The nanobody covers a stretch of β-sheet on translation initiation factor IF-1 and reaches a neighbouring helix and the C-terminal tail. This surface mixes aliphatic and aromatic side chains with acidic and basic ones.

Target sequence: MAKEELLEFPGTVSELLPNATFRVKLENDHEIIAHTAGKMRKNRIRVLAGDKVLVEMTPYDLTKGRITYRFK

Starting nanobody sequence: QLQLVESGGGLVQAGGSLRLSCTASGSLGNAGWFRQGPGKEREFVAYIMGSGGETMYADSVKGRFTISRDNAKNTLYLQMNSLKSEDTAVYYCAARELIGGSLEFVWGKGTRVTVSS

Here is the predicted structure of the unmutated complex.
Amino acid sequence: MAKEELLEFPGTVSELLPNATFRVKLENDHEIIAHTAGKMRKNRIRVLAGDKVLVEMTPYDLTKGRITYRFK
Amino acid sequence: QLQLVESGGGLVQAGGSLRLSCTASGSLGNAGWFRQGPGKEREFVAYIMGSGGETMYADSVKGRFTISRDNAKNTLYLQMNSLKSEDTAVYYCAARELIGGSLEFVWGKGTRVTVSS
Repeated sequence: MAKEELLEFPGTVSELLPNATFRVKLENDHEIIAHTAGKMRKNRIRVLAGDKVLVEMTPYDLTKGRITYRFK
Repeated sequence: QLQLVESGGGLVQAGGSLRLSCTASGSLGNAGWFRQGPGKEREFVAYIMGSGGETMYADSVKGRFTISRDNAKNTLYLQMNSLKSEDTAVYYCAARELIGGSLEFVWGKGTRVTVSS
């Protein structure tokens, strides 16, 4: 599936989960399950609970996302 | 590829104010400001969502800096008040663009801000 429609939302990591996944709280208490983008793993960027992040999502599944940036 | 040009940098005394602008060659999506101080890594300053206008700020600038945008002019702004010597840096405009199937930052060339005590 081509990724010609990508959404980006800010969020806060609420929980670290098994298998290098994360629960992220978006606006209006909407929560998703996300993993870090490959570029973040290559750069060894660690994500912790409480971190503010940007999450990339598709319009086809609003329960899952990909963390593409961690705010300091 | 979107092109970004920053302006408005300069020399200012501590406690002073400065307004930065970033003009894009096309429509801005989500975008923000980053900075790199002498001998430091580039750090996040402020970010604004293209839809809805939600903003985020680094803790070090909250209450002092305000990001805004003018979509009709494809322009991003950073109002910097109560400047401190620690704010001395090259300030970069950055915007998200879909490149190779993912959202990637596209960067401007930067504008220098020097805060003298």

Numbering is sequential along each chain and follows no antibody scheme. All structures, and all gains, losses and ties in binding, are computational estimates rather than measurements.

R96Q is assessed against the starting design, and the predicted verdict is a large loss. Binder Arg96 forms a salt bridge with target Glu8 and a hydrogen bond with target Thr68. The mutant cannot be placed reliably, plausibly because glutamine is shorter and has no charge to pair with the glutamate.

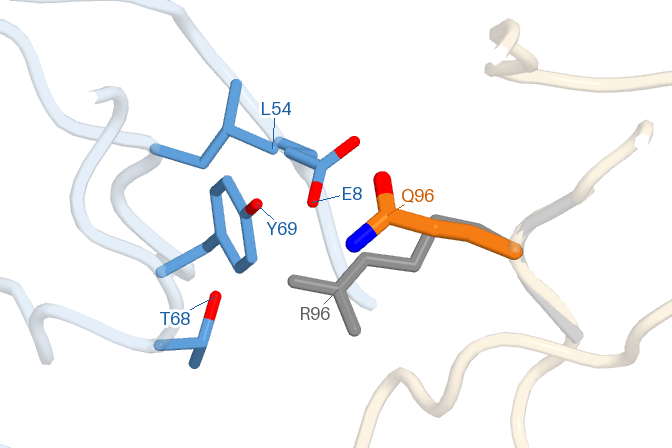
R96Q overlaid on the earlier pose, with the old side chain in gray, the new one in orange, and target Glu8, Leu54, Thr68 and Tyr69 in blue. Only one of the repeated predictions is pictured each time, with dashes for its possible hydrogen bonds; the description keeps to bonds found in a majority of the models.

With L103N, interaction with the target is expected to be strongly disfavoured. Binder Leu103 rests against target Leu6 and hydrogen-bonds through its backbone to target Glu56. No dependable binding mode emerges with asparagine, whose short polar side chain probably cannot replace that packing.

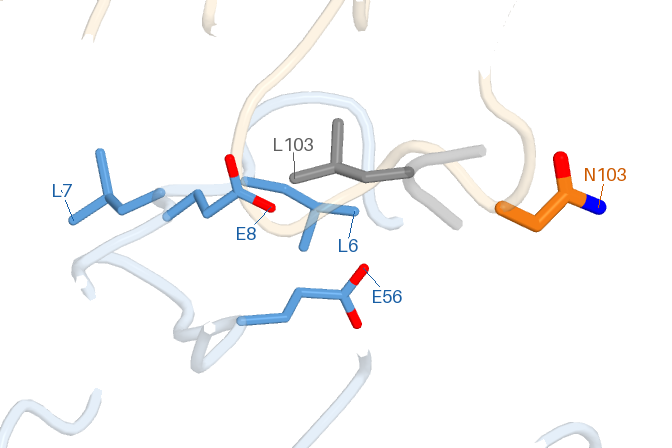
L103N overlaid on the earlier pose, near target Leu6, Glu8 and Glu56.

Against the running best, the M49S/S102E mutant wins on predicted affinity. Binder position 49 gives up its contact with target Pro10, while position 102, which previously only grazed the surface, gains a salt bridge to target Arg66. Among other shifts, binder Phe34 meets target Phe71, and binder Phe44 pairs its backbone with that of target Lys72. This comparison cannot apportion credit, and both substitutions are carried forward.

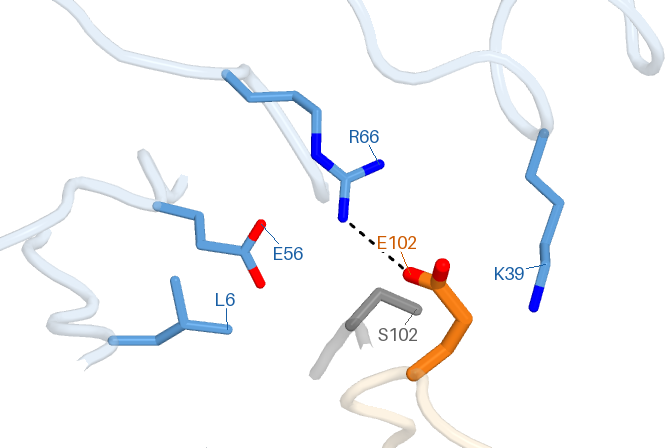
S102E with target Leu6, Lys39, Glu56 and Arg66.

The M56E/E104R mutant is set against the running best, and its modelled binding is far inferior. Binder Met56 lies against target Pro10, Lys52 and Phe71, and binder Glu104 pairs with target Lys39. The mutant has no credible pose. A carboxylate in a packing site, a positive charge facing lysine, or both could be responsible.

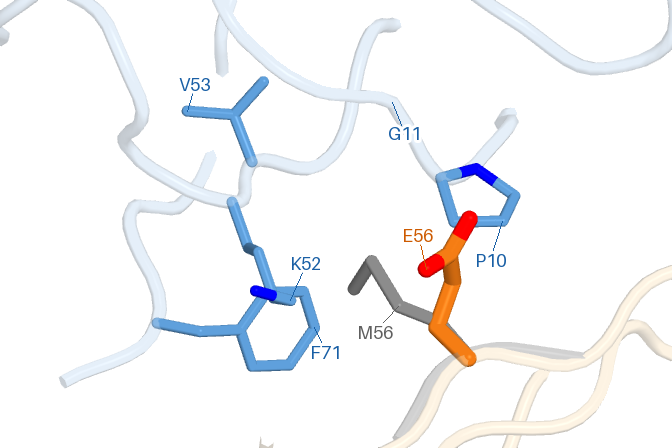
M56E overlaid on the earlier pose, near target Pro10, Lys52 and Phe71.

For L103R, the computed verdict is a gain. In the running best, binder Leu103 simply leans on target Glu8. Arginine forms a salt bridge with target Glu56 and hydrogen-bonds to the target backbone at Lys3 and Leu6, suggesting that a long, positively charged donor suits this acidic patch. Binder Phe105 also picks up target Phe71. Arg103 is retained.

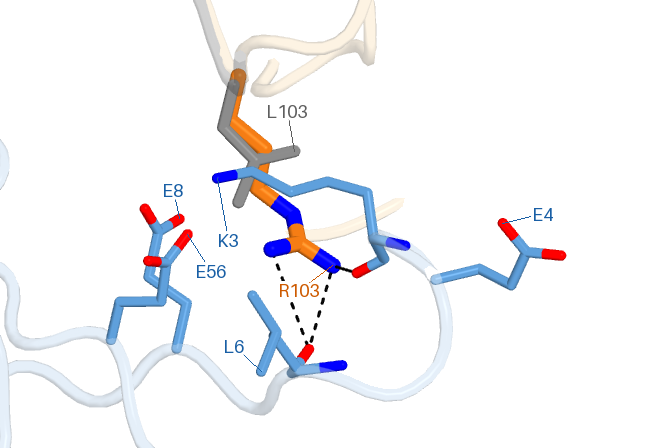
L103R with target Lys3, Leu6, Glu8 and Glu56.

With M56Y and R103L together, binding is predicted to be heavily disfavoured. The pair places a rigid ring where binder Met56 packs and removes the arginine that engages target Glu56 and the nearby backbone. The resulting complex is too uncertain to separate the two effects.

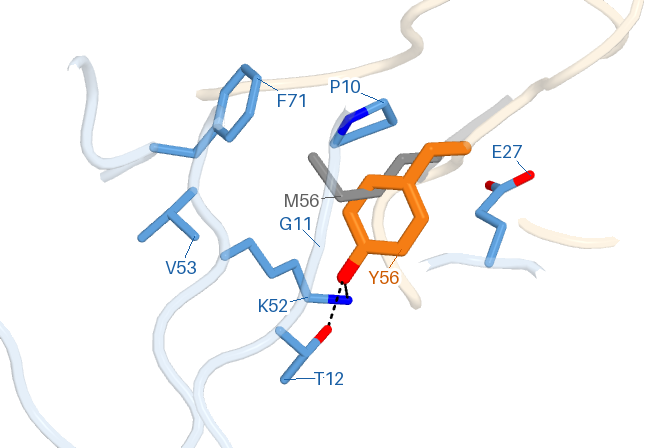
M56Y with target Pro10, Glu27, Lys52 and Phe71.

Against the running best, M56Y alone loses by a wide margin on predicted affinity. Tyrosine keeps methionine's contacts with target Pro10 and Lys52 and adds a hydrogen bond to the backbone of target Gly11, but loses target Phe71. Binder Asp59 and Phe44 both let go of target Lys52, and the latter also loses its backbone bond to target Lys72. The ring apparently unsettles its neighbours more than one hydrogen bond can repay.

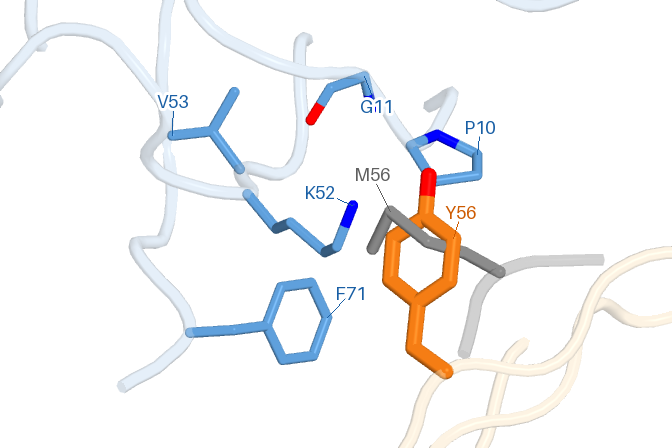
M56Y with target Pro10, Gly11, Lys52 and Phe71.

When F105L is compared with the running best, its computed binding is much weaker. Binder Phe105 sits against target Leu54, Tyr69 and Phe71, whereas the leucine mutant has no well-defined placement. Hydrophobicity alone seems insufficient here, and spanning these residues may take a broad aromatic face.

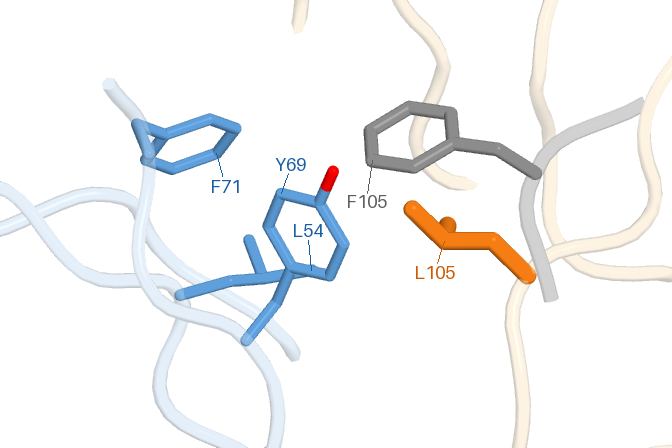
F105L with target Leu54, Tyr69 and Phe71.

The predicted verdict on R103E is a large loss. Glutamate cannot donate the hydrogen bonds that binder Arg103 offers the target backbone, and it would bring negative charge close to target Glu56 and Glu8. Repulsion may explain why no convincing complex is obtained.

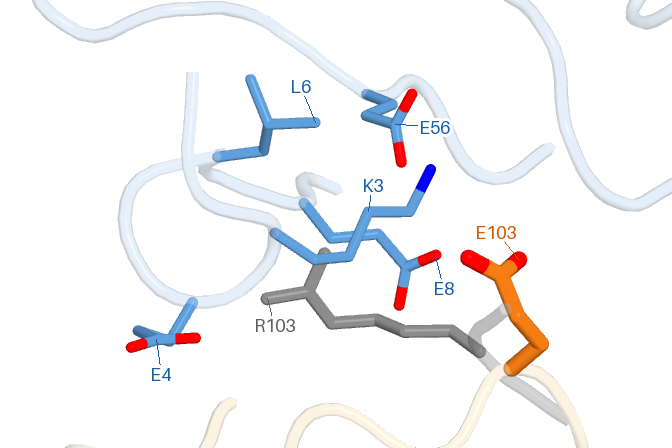
R103E overlaid on the earlier pose, near target Lys3, Leu6, Glu8 and Glu56.

With S49M, interaction with the target is expected to be favoured. Binder Ser49 makes no lasting contact, whereas methionine reaches target Phe9 and Pro10, although binder Glu54 loses touch with the former. Covering these nonpolar rings probably supplies the gain, which also suggests that S102E drove the earlier paired improvement. The restored Met49 joins Glu102 and Arg103 in the running best.

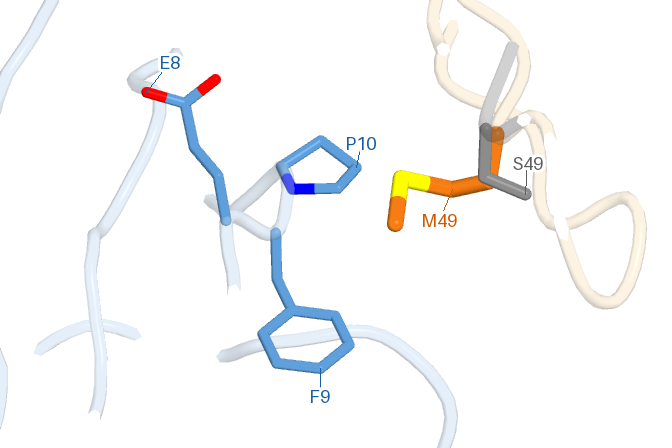
S49M with target Glu8, Phe9 and Pro10.

Against this running best, E102D roughly ties on predicted affinity. Binder Glu102 now has no persistent partner, while aspartate forms a salt bridge with target Lys39. The added contact brings no evident benefit, perhaps because water competes for both charges, and glutamate stays.

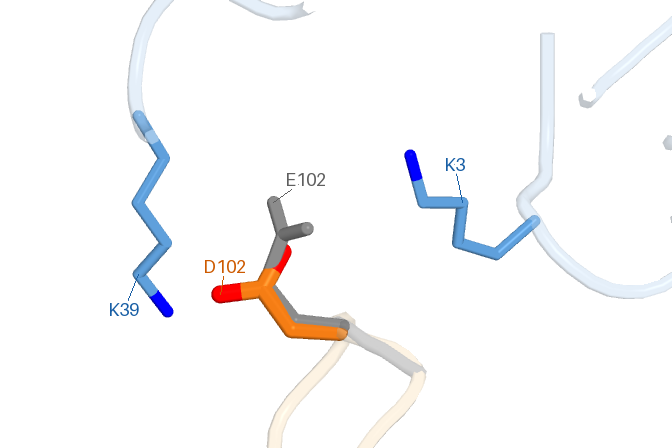
E102D with target Lys3 and Lys39.

Set beside the running best, Y47K shows far inferior modelled binding. The ring of binder Tyr47 contacts target Pro10, Leu54 and Phe71, and with lysine the nanobody cannot be positioned with confidence. A narrow, charged side chain is presumably a poor match for this nonpolar cluster.

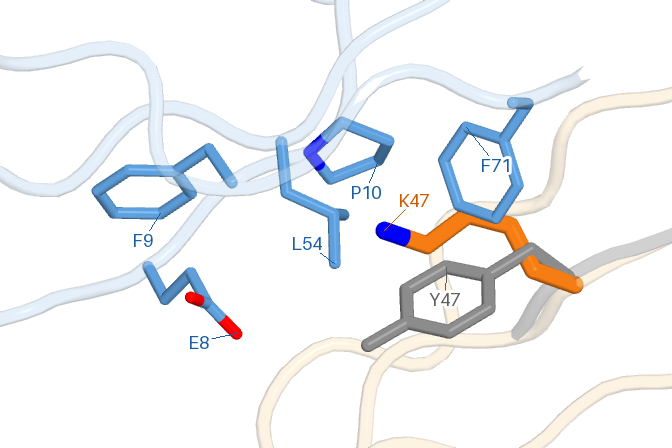
Y47K overlaid on the earlier pose, near target Pro10, Leu54 and Phe71.

For G101M, the computed verdict is essentially neutral. Binder Gly101 has no stable contact, and methionine only brushes target Lys3, so the added side chain probably buries little surface. Glycine is kept.

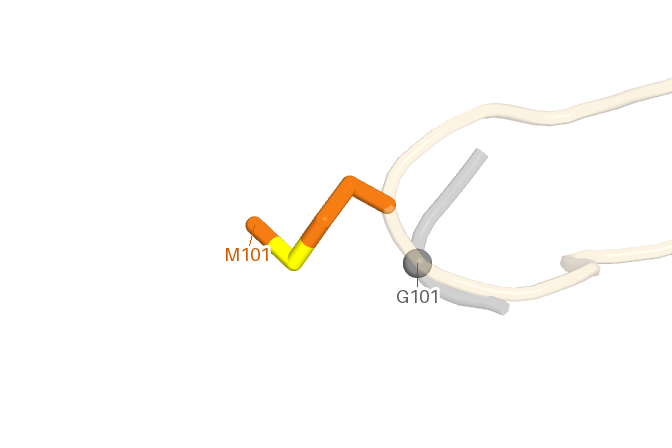
G101M, with no target residue near enough to be drawn.

With M56Y on the current Met49 background, interaction is predicted to be disfavoured. Tyrosine retains target Pro10 but gives up methionine's packing against target Lys52 and Phe71. Binder Asp59 again loses its salt bridge, and binder Phe105 parts from target Phe71. Flexible methionine seems to fit this site better in either background.

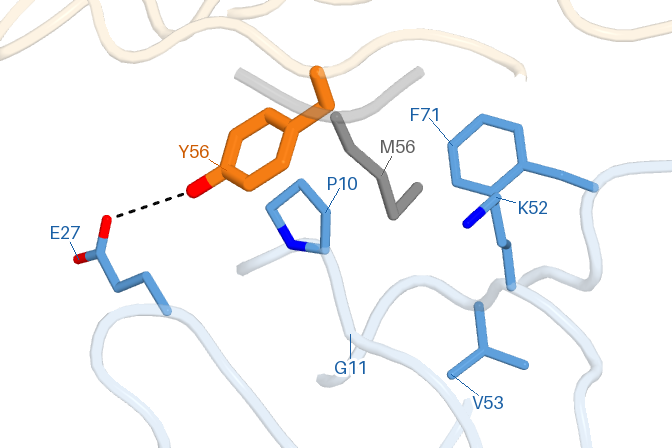
M56Y with target Pro10, Glu27, Lys52 and Phe71.

Against the running best, R96D loses heavily on computed affinity. Binder Arg96 lies along target Glu8 and Leu54 and pairs with the glutamate's charge, while the aspartate mutant yields no trustworthy pose. Together with R96Q, this points to a need for reach, positive charge or both.

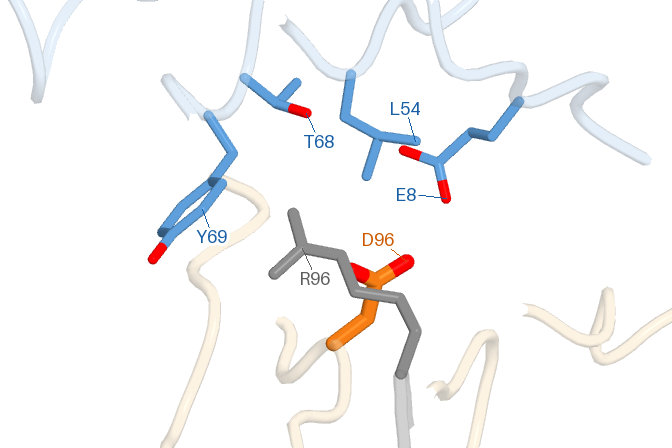
R96D with target Glu8, Leu54, Thr68 and Tyr69.

The G101W/E102W mutant is set against the running best, and its predicted binding is far poorer. Neither original residue holds the target steadily, nor does binder Trp101. Binder Trp102 leans on target Lys39, and the backbone bond between binder Phe44 and target Lys72 disappears. These contacts do not fully explain so large a loss, though two bulky rings might distort the loop.

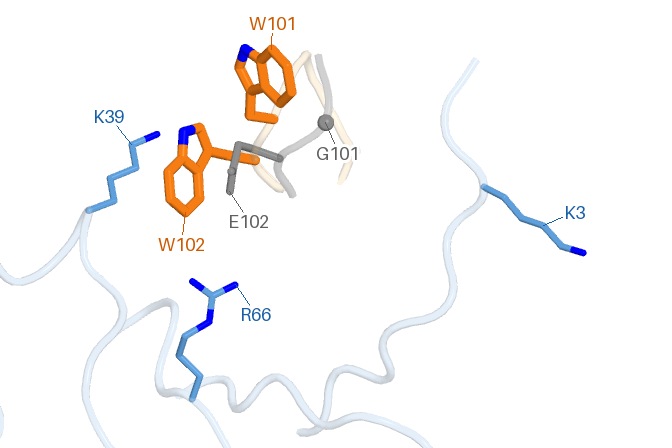
G101W and E102W with target Lys3, Lys39 and Arg66.

For M56Y with R103Y, the modelled verdict is a large loss. Of methionine's partners, binder Tyr56 keeps only target Pro10. Binder Tyr103 contacts target Leu6 and Glu8 and preserves arginine's hydrogen bond to the target backbone, but cannot form its salt bridge with target Glu56. Because M56Y is unfavourable alone, the share due to R103Y is uncertain.

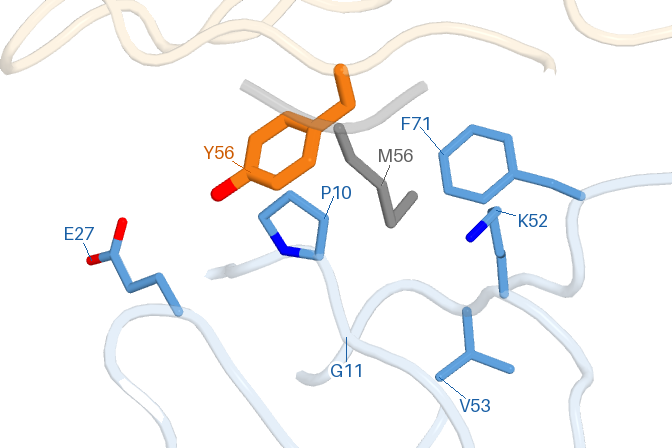
M56Y with target Pro10, Gly11, Lys52 and Phe71.

With E102R and R103W, interaction is expected to be strongly disfavoured. Binder position 102 lacks a steady partner before and after. Binder Trp103 still rests on target Glu8, but the salt bridge to target Glu56 and the hydrogen bond to target Leu6 are gone, and binder Phe44, Tyr47 and Phe105 each shed a contact. Losing the polar contacts of Arg103 is a plausible cause, although neither substitution is tested alone.

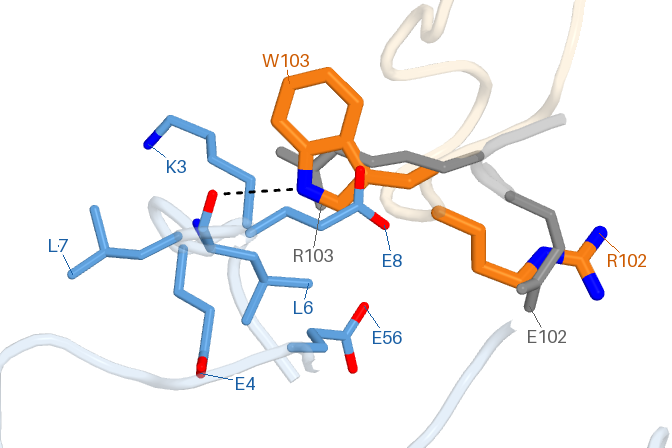
E102R and R103W with target Lys3, Leu6, Glu8 and Glu56.

The best design overall differs from the start by S102E and L103R. It is predicted to bind far better than the start, and its interface is modelled with confidence.

Final nanobody sequence: QLQLVESGGGLVQAGGSLRLSCTASGSLGNAGWFRQGPGKEREFVAYIMGSGGETMYADSVKGRFTISRDNAKNTLYLQMNSLKSEDTAVYYCAARELIGGEREFVWGKGTRVTVSS

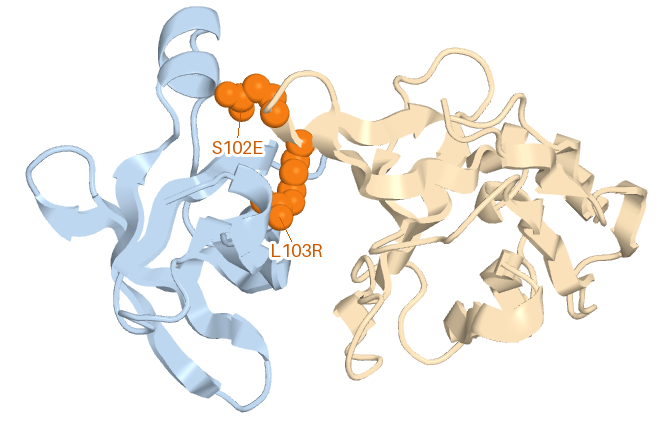
The final complex, with the target in pale blue, the binder in pale orange, and side chains that differ from the start as orange spheres.

The predictions favour a binder that covers the target's Phe9, Pro10, Leu54, Tyr69 and Phe71 with well-fitted, largely nonpolar side chains: aromatic rings at binder positions 47 and 105, and flexible methionines at 49 and 56. Beside this patch, they favour arginines at binder positions 96 and 103, paired with target Glu8 and Glu56 respectively. Binder Glu41, Asp59 and Glu104 meet target Lys72, Lys52 and Lys39, and binder Phe34 and Phe44 add packing against target Phe71, although no mutant isolates these contributions.

Binder position 101 tolerates methionine, and 102 accepts either acidic residue. The predictions argue against tryptophan at both together, and against glutamine or aspartate at 96, asparagine or glutamate at 103, lysine at 47, leucine at 105 and tyrosine at 56.